# Side-chain replacements in a minibinder for TusB

The target is the sulfurtransferase complex subunit TusB from Kushneria: MNTLHLVNRSPFATRILDELAAAVCEGDHVLLIEDGVYAACGTALSDFPKGIKLWALEEDCVSRGIVPSEFPKRVDMAGFVDLTARAHRCVSWF

The starting minibinder has 92 residues: SEEEKAKRFAKEALEQLRERLEEEGFDVEEIINKLLSAPYAKSESNYKVAAESKDGDRDLLIFFNKDGIIIQFFRRGPDGKLRRGPRFRLSQ

Predicted structure:
């Protein structure tokens, strides 16, 4: 069963990535929104568990000046809604 | 049960927002039905509901559990792109 984890907290201001890493299972998705997109910077995700699909909301990356990258992949607002609607379960980390 | 408490709280929150939701083109009874029939969410999971306005120009996402509810609105702009709208949060 695929769970979508929604994250809006920065890993540079919180322990969110440690908390999230303890909760994810193989096949889960993570969508980074708002300040959560800062996880796409530097090496913040380098030790994150494998087998997890990571997404970042494009609007939030653009507004924060985060340079485009292949990882995590980006989705627009429609993608945010679609991922949430299609998931069997959701966990909001707000 | 925690499920019954969560769904009752979420239904009450939607009733508080009924006028706004109807003004934005949502079918509130349809959303309440989706909320009441949402699958059980164990532990850290949230219940979730997704809905679209009658004209297709707006969406909303609802996340709720025993501790609270978050409602995220979306609206389609003139360019056809969906844009993030207000977020409503209520705790119990």
């Amino acid at each position: 069963m695929n769970t979508l984890h929604l994250v809006n907290r920065s890993p540079f201001a919180t322990r969110i990535l440690d908390e999230l890493a303890a909760a994810v299972c193989e096949g889960d998705h993570v969508l980074l929104i708002e300040d959560g997109v800062y996880a796409a910077c530097g090496t913040a995700l380098s030790d994150f568990p494998k087998g997890i699909k990571l997404w970042a909301l494009e609007e939030d990356c653009v507004s924060r000046g985060i340079v485009p990258s292949e990882f995590p992949k980006r989705v627009d607002m429609a993608g945010f809604v679609d991922l949430t609607a299609r998931a069997h379960r959701c966990v909001s980390w707000f | 049960s925690e499920e019954e408490k969560a769904k009752r709280f979420a239904k009450e929150a939607l009733e508080q927002l009924r006028e706004r939701l109807e003004e934005e083109g949502f079918d509130v009874e349809e959303i309440i039905n989706k909320l009441l029939s949402a699958p059980y969410a164990k532990s850290e999971s949230n219940y979730k509901v997704a809905a679209e306005s009658k004209d297709g120009d707006r969406d909303l996402l609802i996340f709720f559990n025993k501790d609270g509810i978050i409602i995220q609105f979306f609206r389609r702009g003139p360019d056809g792109k969906l844009r993030r709208g207000p977020r409503f949060r209520l705790s119990q």

The site on TusB includes a helix bearing Met77, Phe80, Val81, Thr84 and Ala85, a strand running from Arg89 to Ser92, and nearby Leu6, Phe94, Glu34 and Asp60. The binder meets it mainly with its strands. All structures and binding effects here are computed rather than measured. Each round modifies the best design so far, called the reference.

1. Does A50Y improve recognition of TusB? No, predicted recognition worsens greatly. Binder Ala50, on the first strand, only grazes target Ala85, and with tyrosine there is no reliable model of the complex. The ring is probably too large for the space beside the helix.

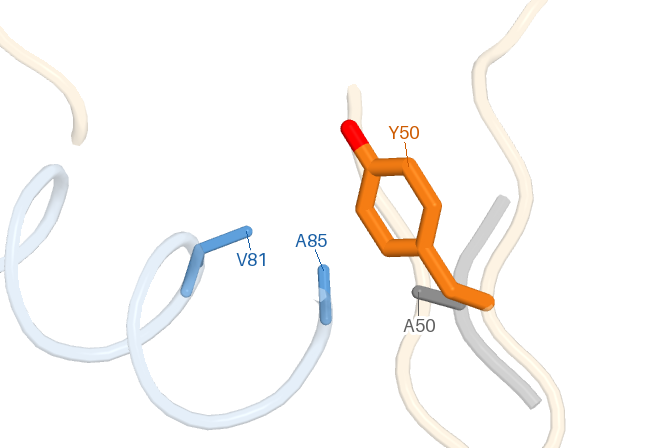
A50Y is shown near target Val81 and Ala85, with the old side chain gray, the new one orange and target residues blue. Each close-up shows one of several predicted models, with close polar atoms joined by dashes; some don't hold up in repeat predictions, and the text doesn't count them.

2. Is R89L positive, negative or null for affinity? Negative, the prediction says. Binder Arg89, on the fifth strand, brushes target Phe94, whereas leucine makes no lasting contact. So faint a contact hardly explains the decline.

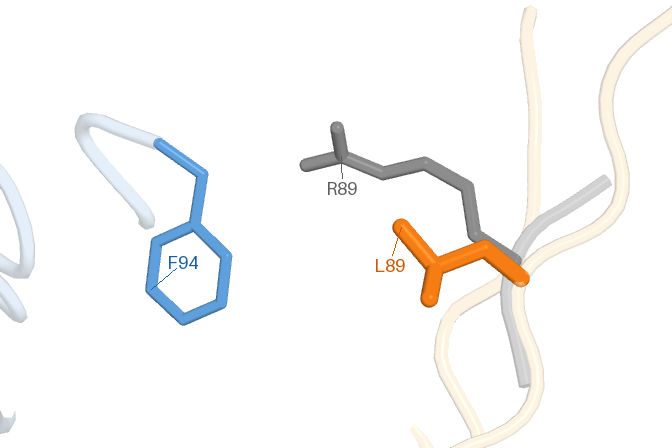
R89L is shown beside target Phe94.

3. Is E44Y bad news for binding? No, the predicted news is neutral. In this binder loop, glutamate and tyrosine alike only skim target Val91, so the ring appears to find nothing to settle against. Glu44 stays.

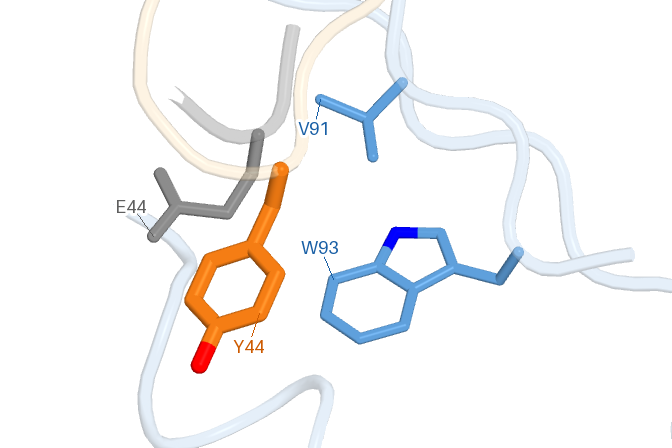
E44Y appears with target Val91 and Trp93.

4. Does R84K confer better recognition? No, modelled recognition worsens. Binder Arg84, on the fourth strand, forms salt bridges with target Glu34 and Asp60 and rests against Met77. Lysine keeps these contacts, so they leave the loss unexplained, though arginine's broad guanidinium group may engage the acids with better geometry.

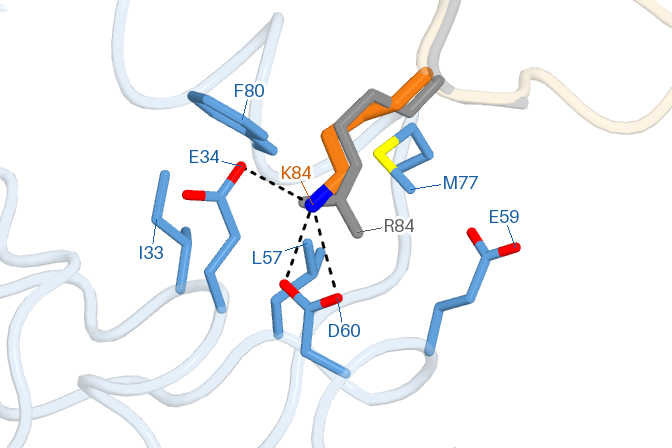
R84K is shown among target residues including Glu34, Asp60 and Met77.

5. How would you rate N46Y for affinity? Strongly negative, by prediction. Binder Asn46, on the first strand, pairs backbone to backbone with target Cys90 and hydrogen-bonds to the backbone and side chain of Ser92. The tyrosine variant cannot be placed with confidence, perhaps because its ring disrupts this close meeting of strands.

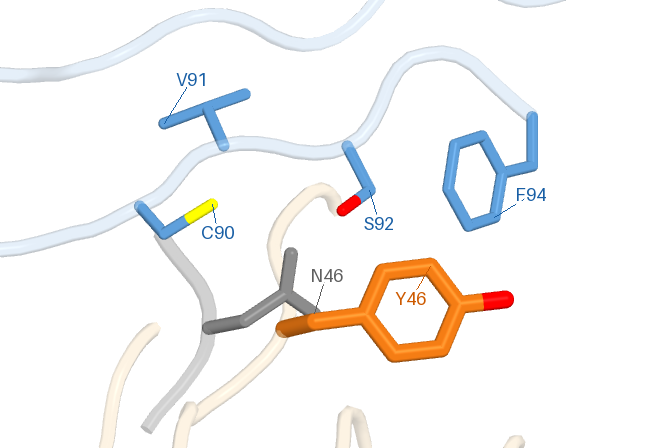
N46Y appears with target Cys90, Val91, Ser92 and Phe94.

6. Does S45A+A50V+G85L spell trouble for binding? No, predicted binding rises sharply, and this becomes the reference. Binder loop residue Ser45 only brushes the target strand, while alanine settles against target Arg89. Binder Val50 reaches target Thr84 and Ala85, suggesting that modest bulk fits where tyrosine does not. Binder loop position 85 makes no stable contact either way. The replacements arrive together, so none can claim the credit alone.

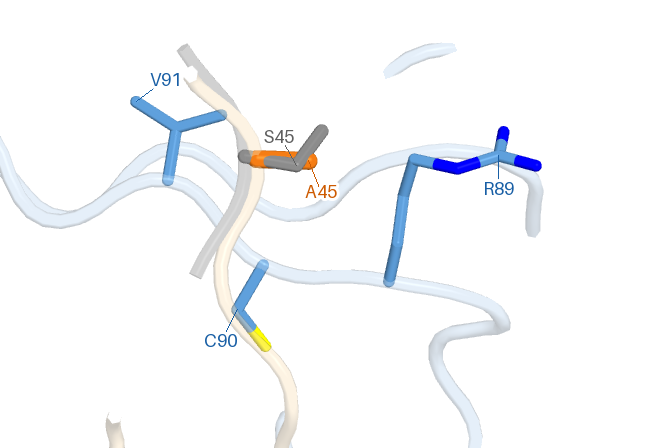
S45A is shown with target Arg89, Cys90 and Val91.

7. Does Y47S improve recognition? Yes, computed recognition improves, and Ser47 joins the reference. Neither tyrosine nor serine at this position on the binder's first strand holds a contact with TusB, so the interface offers no explanation.

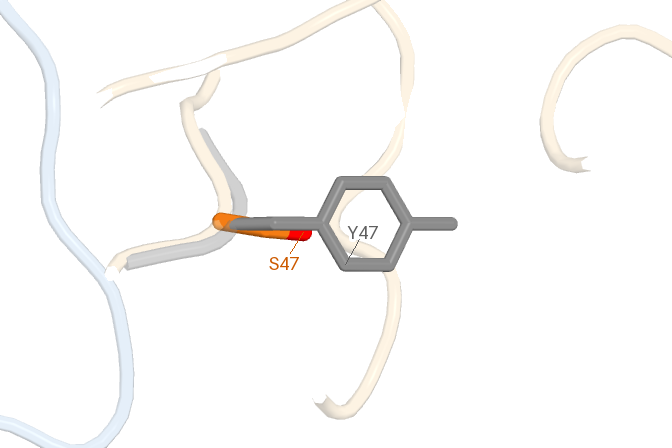
Y47S is shown with no target residue near enough to draw.

8. Is L82Q a gain, a loss or neither for affinity? A predicted loss. Binder Leu82, on the fourth strand, lies against target Met77. Glutamine does too, and binder Ala45 sits closer to target Arg89, but a polar amide is presumably a poorer partner for methionine.

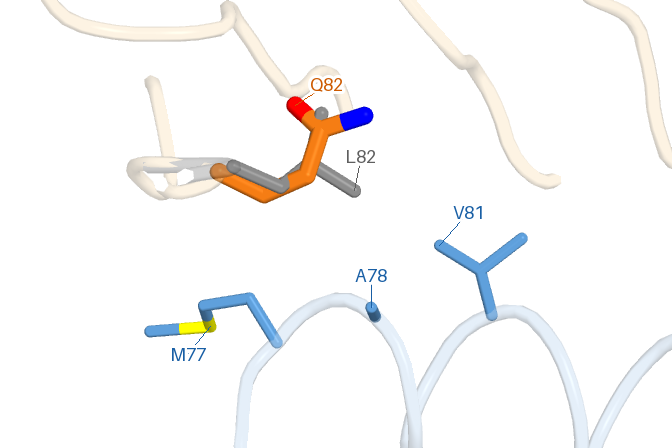
L82Q appears with target Met77, Ala78 and Val81.

9. Is F74L bad news? Yes, modelled binding suffers. Binder Phe74, on the third strand, spans target Met77, Phe80 and Val81, while leucine reaches only Met77. A new salt bridge from binder Arg84 to target Glu59 apparently cannot repay the lost hydrophobic coverage.

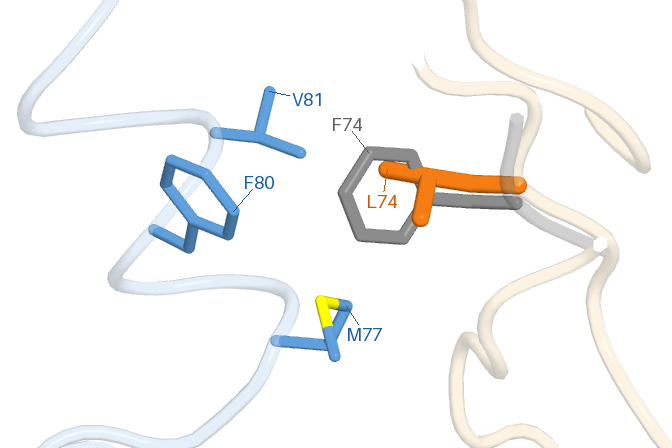
F74L is shown with target Met77, Phe80 and Val81.

10. Does L61Q+I70S+F74L confer better recognition? No, predicted recognition falls steeply. On the binder's second strand, Leu61 lies against target Phe80, Val81 and Thr84; glutamine still meets Phe80 and Val81 but hydrogen-bonds to Thr84. On the third strand, Ser70 gives up isoleucine's contact with target Phe94, and Leu74 again reaches only Met77. Binder Arg84 gains target Glu59, but binder Arg87 leaves Phe94 and Asn46 loses its bond to the Ser92 backbone. Eroded nonpolar packing is a likely cause, though the blame cannot be apportioned.

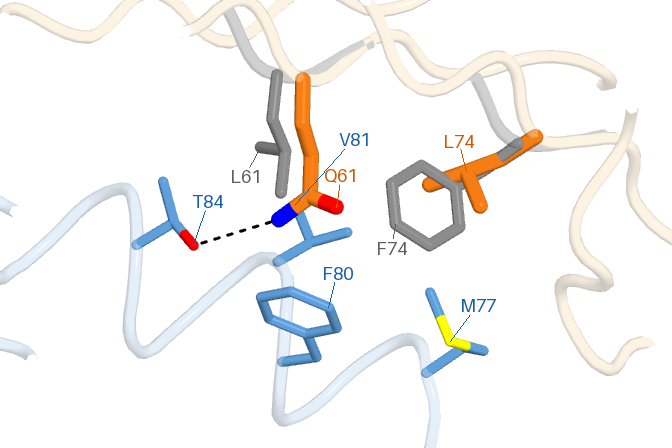
L61Q+F74L appears with target Met77, Phe80, Val81 and Thr84.

11. Is A45G+L61I+F63M positive, negative or null for predicted affinity? Null, most likely, and the reference stands. Binder Gly45 loses a faint touch on target Arg89, and Ile61 keeps leucine's partners. On the second strand, binder Phe63 meets target Leu6, Thr84 and Cys90; methionine trades Thr84 for Phe94. Binder Asn46 shifts a hydrogen bond from the backbone of target Ser92 to that of Cys90. Similarly sized hydrophobic residues seem tolerated, at least in this combination.

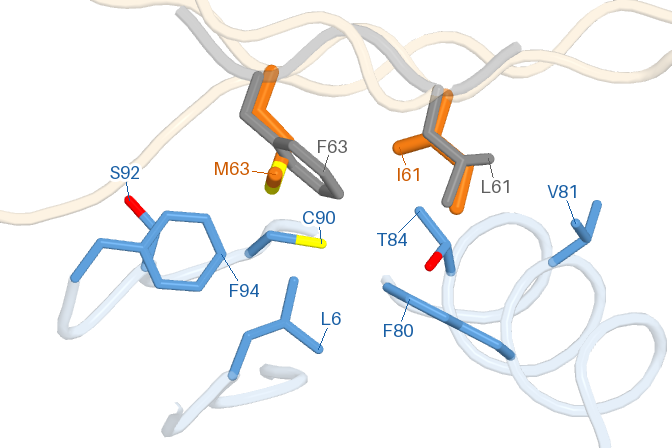
L61I+F63M is shown among target residues including Leu6, Phe80, Thr84, Cys90 and Phe94.

12. Does F63W hurt binding? Yes, binding is expected to suffer. Binder Trp63 keeps target Leu6 and Cys90 and adds Phe80 and Phe94, but leaves Thr84. Touching more residues need not mean fitting better, and the larger ring may sit awkwardly here.

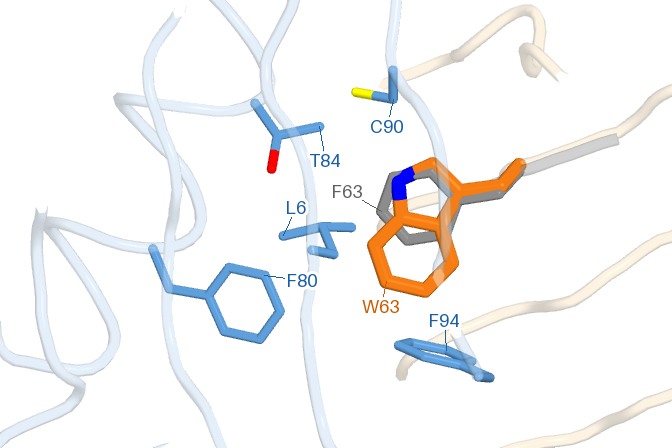
F63W appears with target Leu6, Phe80, Thr84, Cys90 and Phe94.

13. Does K48A+F63N+I69T improve recognition? No, computed recognition is far poorer, and no trustworthy complex emerges. Binder Lys48, on the first strand, hydrogen-bonds to the backbone of target Thr84, Ala85 and Ala87, where the helix ends and exposed carbonyls suit a positive charge. Alanine cannot do this, and Asn63 puts a polar group in place of a well-packed ring. Binder Ile69, on the third strand, has no regular target partner. Any of these replacements could contribute.

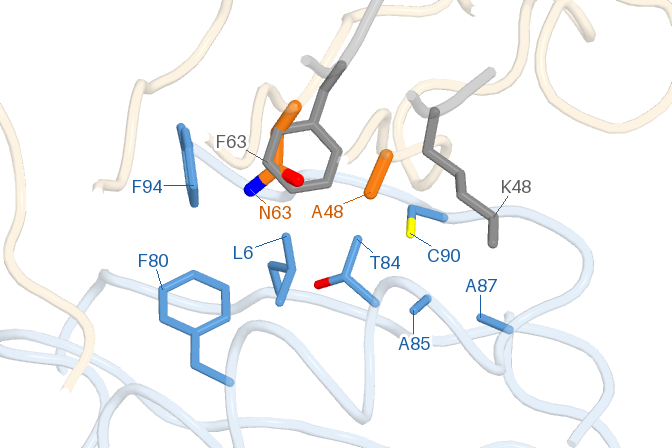
K48A+F63N is laid onto the reference's pose, near target residues including Leu6, Thr84, Ala85, Ala87 and Cys90.

14. How would you rate L61F for affinity? Negative, as modelled. Binder Phe61 holds target Phe80 and Thr84 but loses Val81, which binder Leu82 picks up. Binder Val50 also parts from Thr84, and Asn46 from the backbone of target Ser92, suggesting that the ring nudges its neighbours out of place.

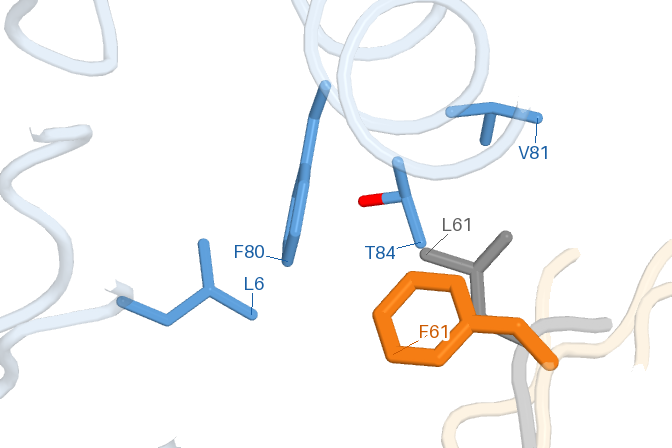
L61F is shown with target Leu6, Phe80, Val81 and Thr84.

15. Is L82I bad news for binding? Yes, predicted binding drops. Binder Ile82 keeps target Met77 and even adds Ala78, so the contacts do not account for it. Since glutamine also falls short, leucine's shape may matter as well as its nonpolar character.

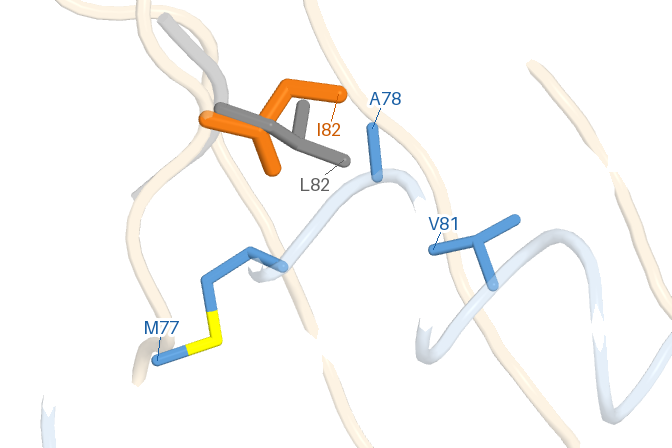
L82I appears with target Met77, Ala78 and Val81.

16. Does L61Y confer better recognition? No, modelled recognition worsens greatly. Where binder Leu61 nestles against the target helix, tyrosine yields no dependable bound arrangement. It plausibly adds a hard-to-bury hydroxyl to the crowding suspected with phenylalanine.

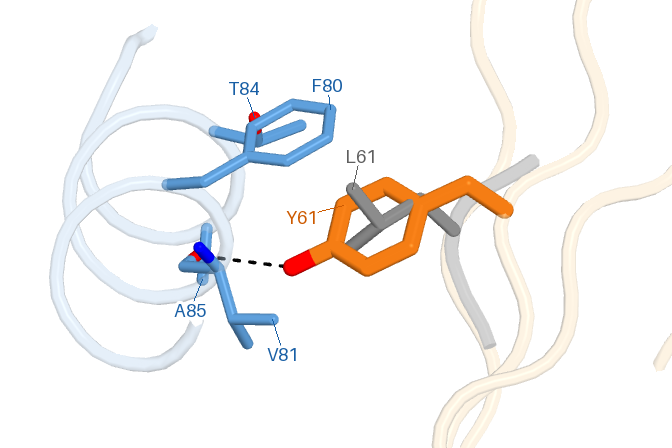
L61Y is shown with target Phe80, Val81, Thr84 and Ala85.

17. Is F74W positive, negative or null? Strongly negative for predicted affinity. Binder Phe74 covers target Met77, Phe80 and Val81, but the tryptophan variant finds no convincing placement. With leucine apparently too small and tryptophan probably too large, this patch seems selective for size.

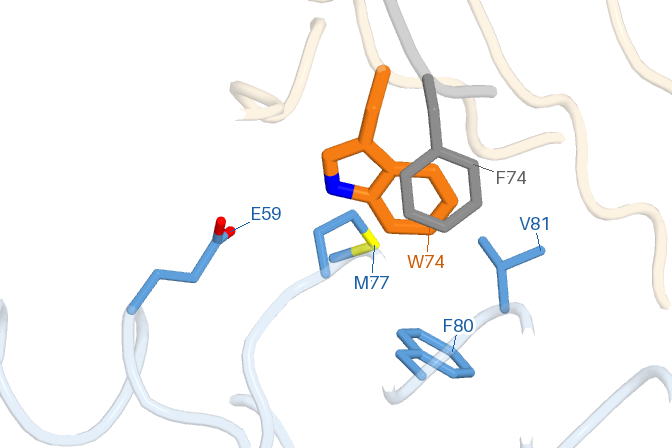
F74W appears with target Glu59, Met77, Phe80 and Val81.

18. Does L61S spell trouble? Yes, computed binding suffers badly. Binder Ser61 loses target Phe80 and only grazes Val81 and Thr84. Binder Gln72 now meets Phe80 and Lys48 leans on target Ala87, but the small polar serine likely leaves a gap that neither fills.

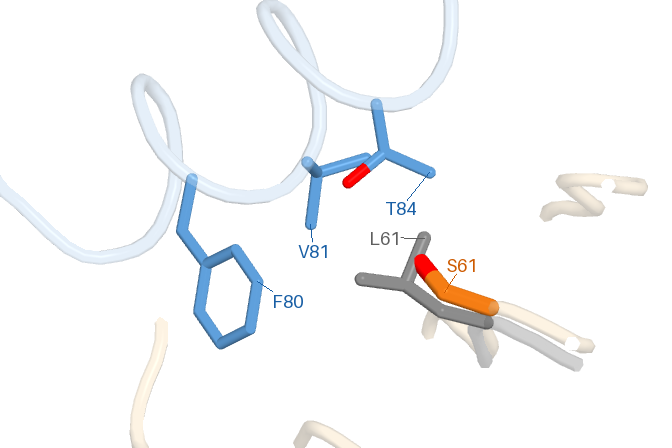
L61S is shown with target Phe80, Val81 and Thr84.

19. Does N46E improve recognition? Yes, predicted recognition improves, and Glu46 enters the reference. It preserves asparagine's hydrogen bonds to target Cys90 and Ser92 and also presses against Ser92. Elsewhere, binder Ala45 settles on target Arg89, and binder Gln72 on target Phe80. A longer, flexible polar chain may add contact where tyrosine's rigid ring cannot fit.

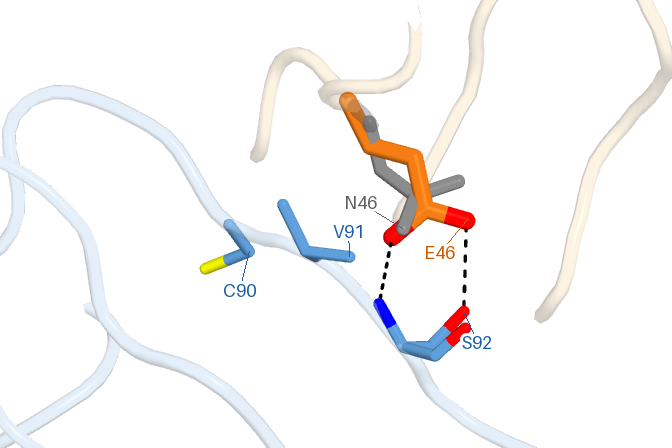
N46E appears with target Cys90, Val91 and Ser92.

The best design carries S45A+N46E+Y47S+A50V+G85L and is predicted to bind far better than the start, with a confidently modelled interface: SEEEKAKRFAKEALEQLRERLEEEGFDVEEIINKLLSAPYAKSEAESKVVAESKDGDRDLLIFFNKDGIIIQFFRRGPDGKLRRLPRFRLSQ

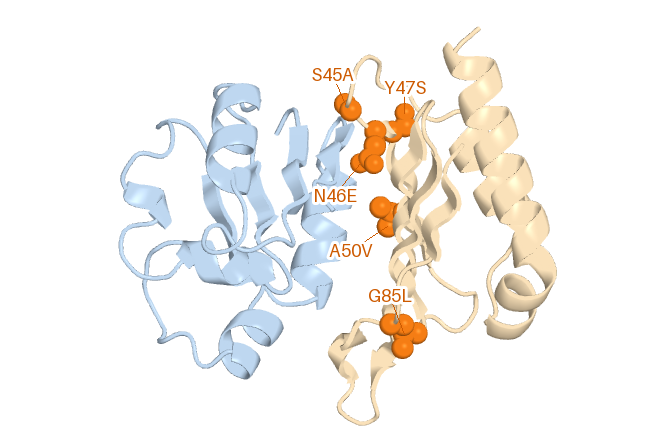
The final complex shows TusB in pale blue and the binder in pale orange, with side chains that differ from the start as orange spheres.

So what does TusB want from a binder? The predictions favor a closely sized hydrophobic centre: binder Leu61 and Phe74 on the target helix, Phe63 against target Leu6 and Cys90, Leu82 on target Met77, and Ile70 on target Phe94. Ile61 and Met63 are tolerated together, alongside Gly45.

Around that centre they favor polar anchors. Binder Glu46 bonds to the target strand, Lys48 meets the end of the helix, and Arg84 and Arg87 pair with target Asp60 and Glu34 respectively in the final model. Compact binder Ala45 and Val50 suit the rim, although their benefit is seen only jointly with Leu85, and Ser47 helps without any steady contact.

The predictions argue against tyrosine at binder positions 46, 50 and 61, phenylalanine or serine at 61, tryptophan at 63 and 74, leucine at 74, and glutamine at 82. Even replacements as conservative as R84K and L82I weaken predicted binding, so matching charge or hydrophobicity appears insufficient unless the shape matches too.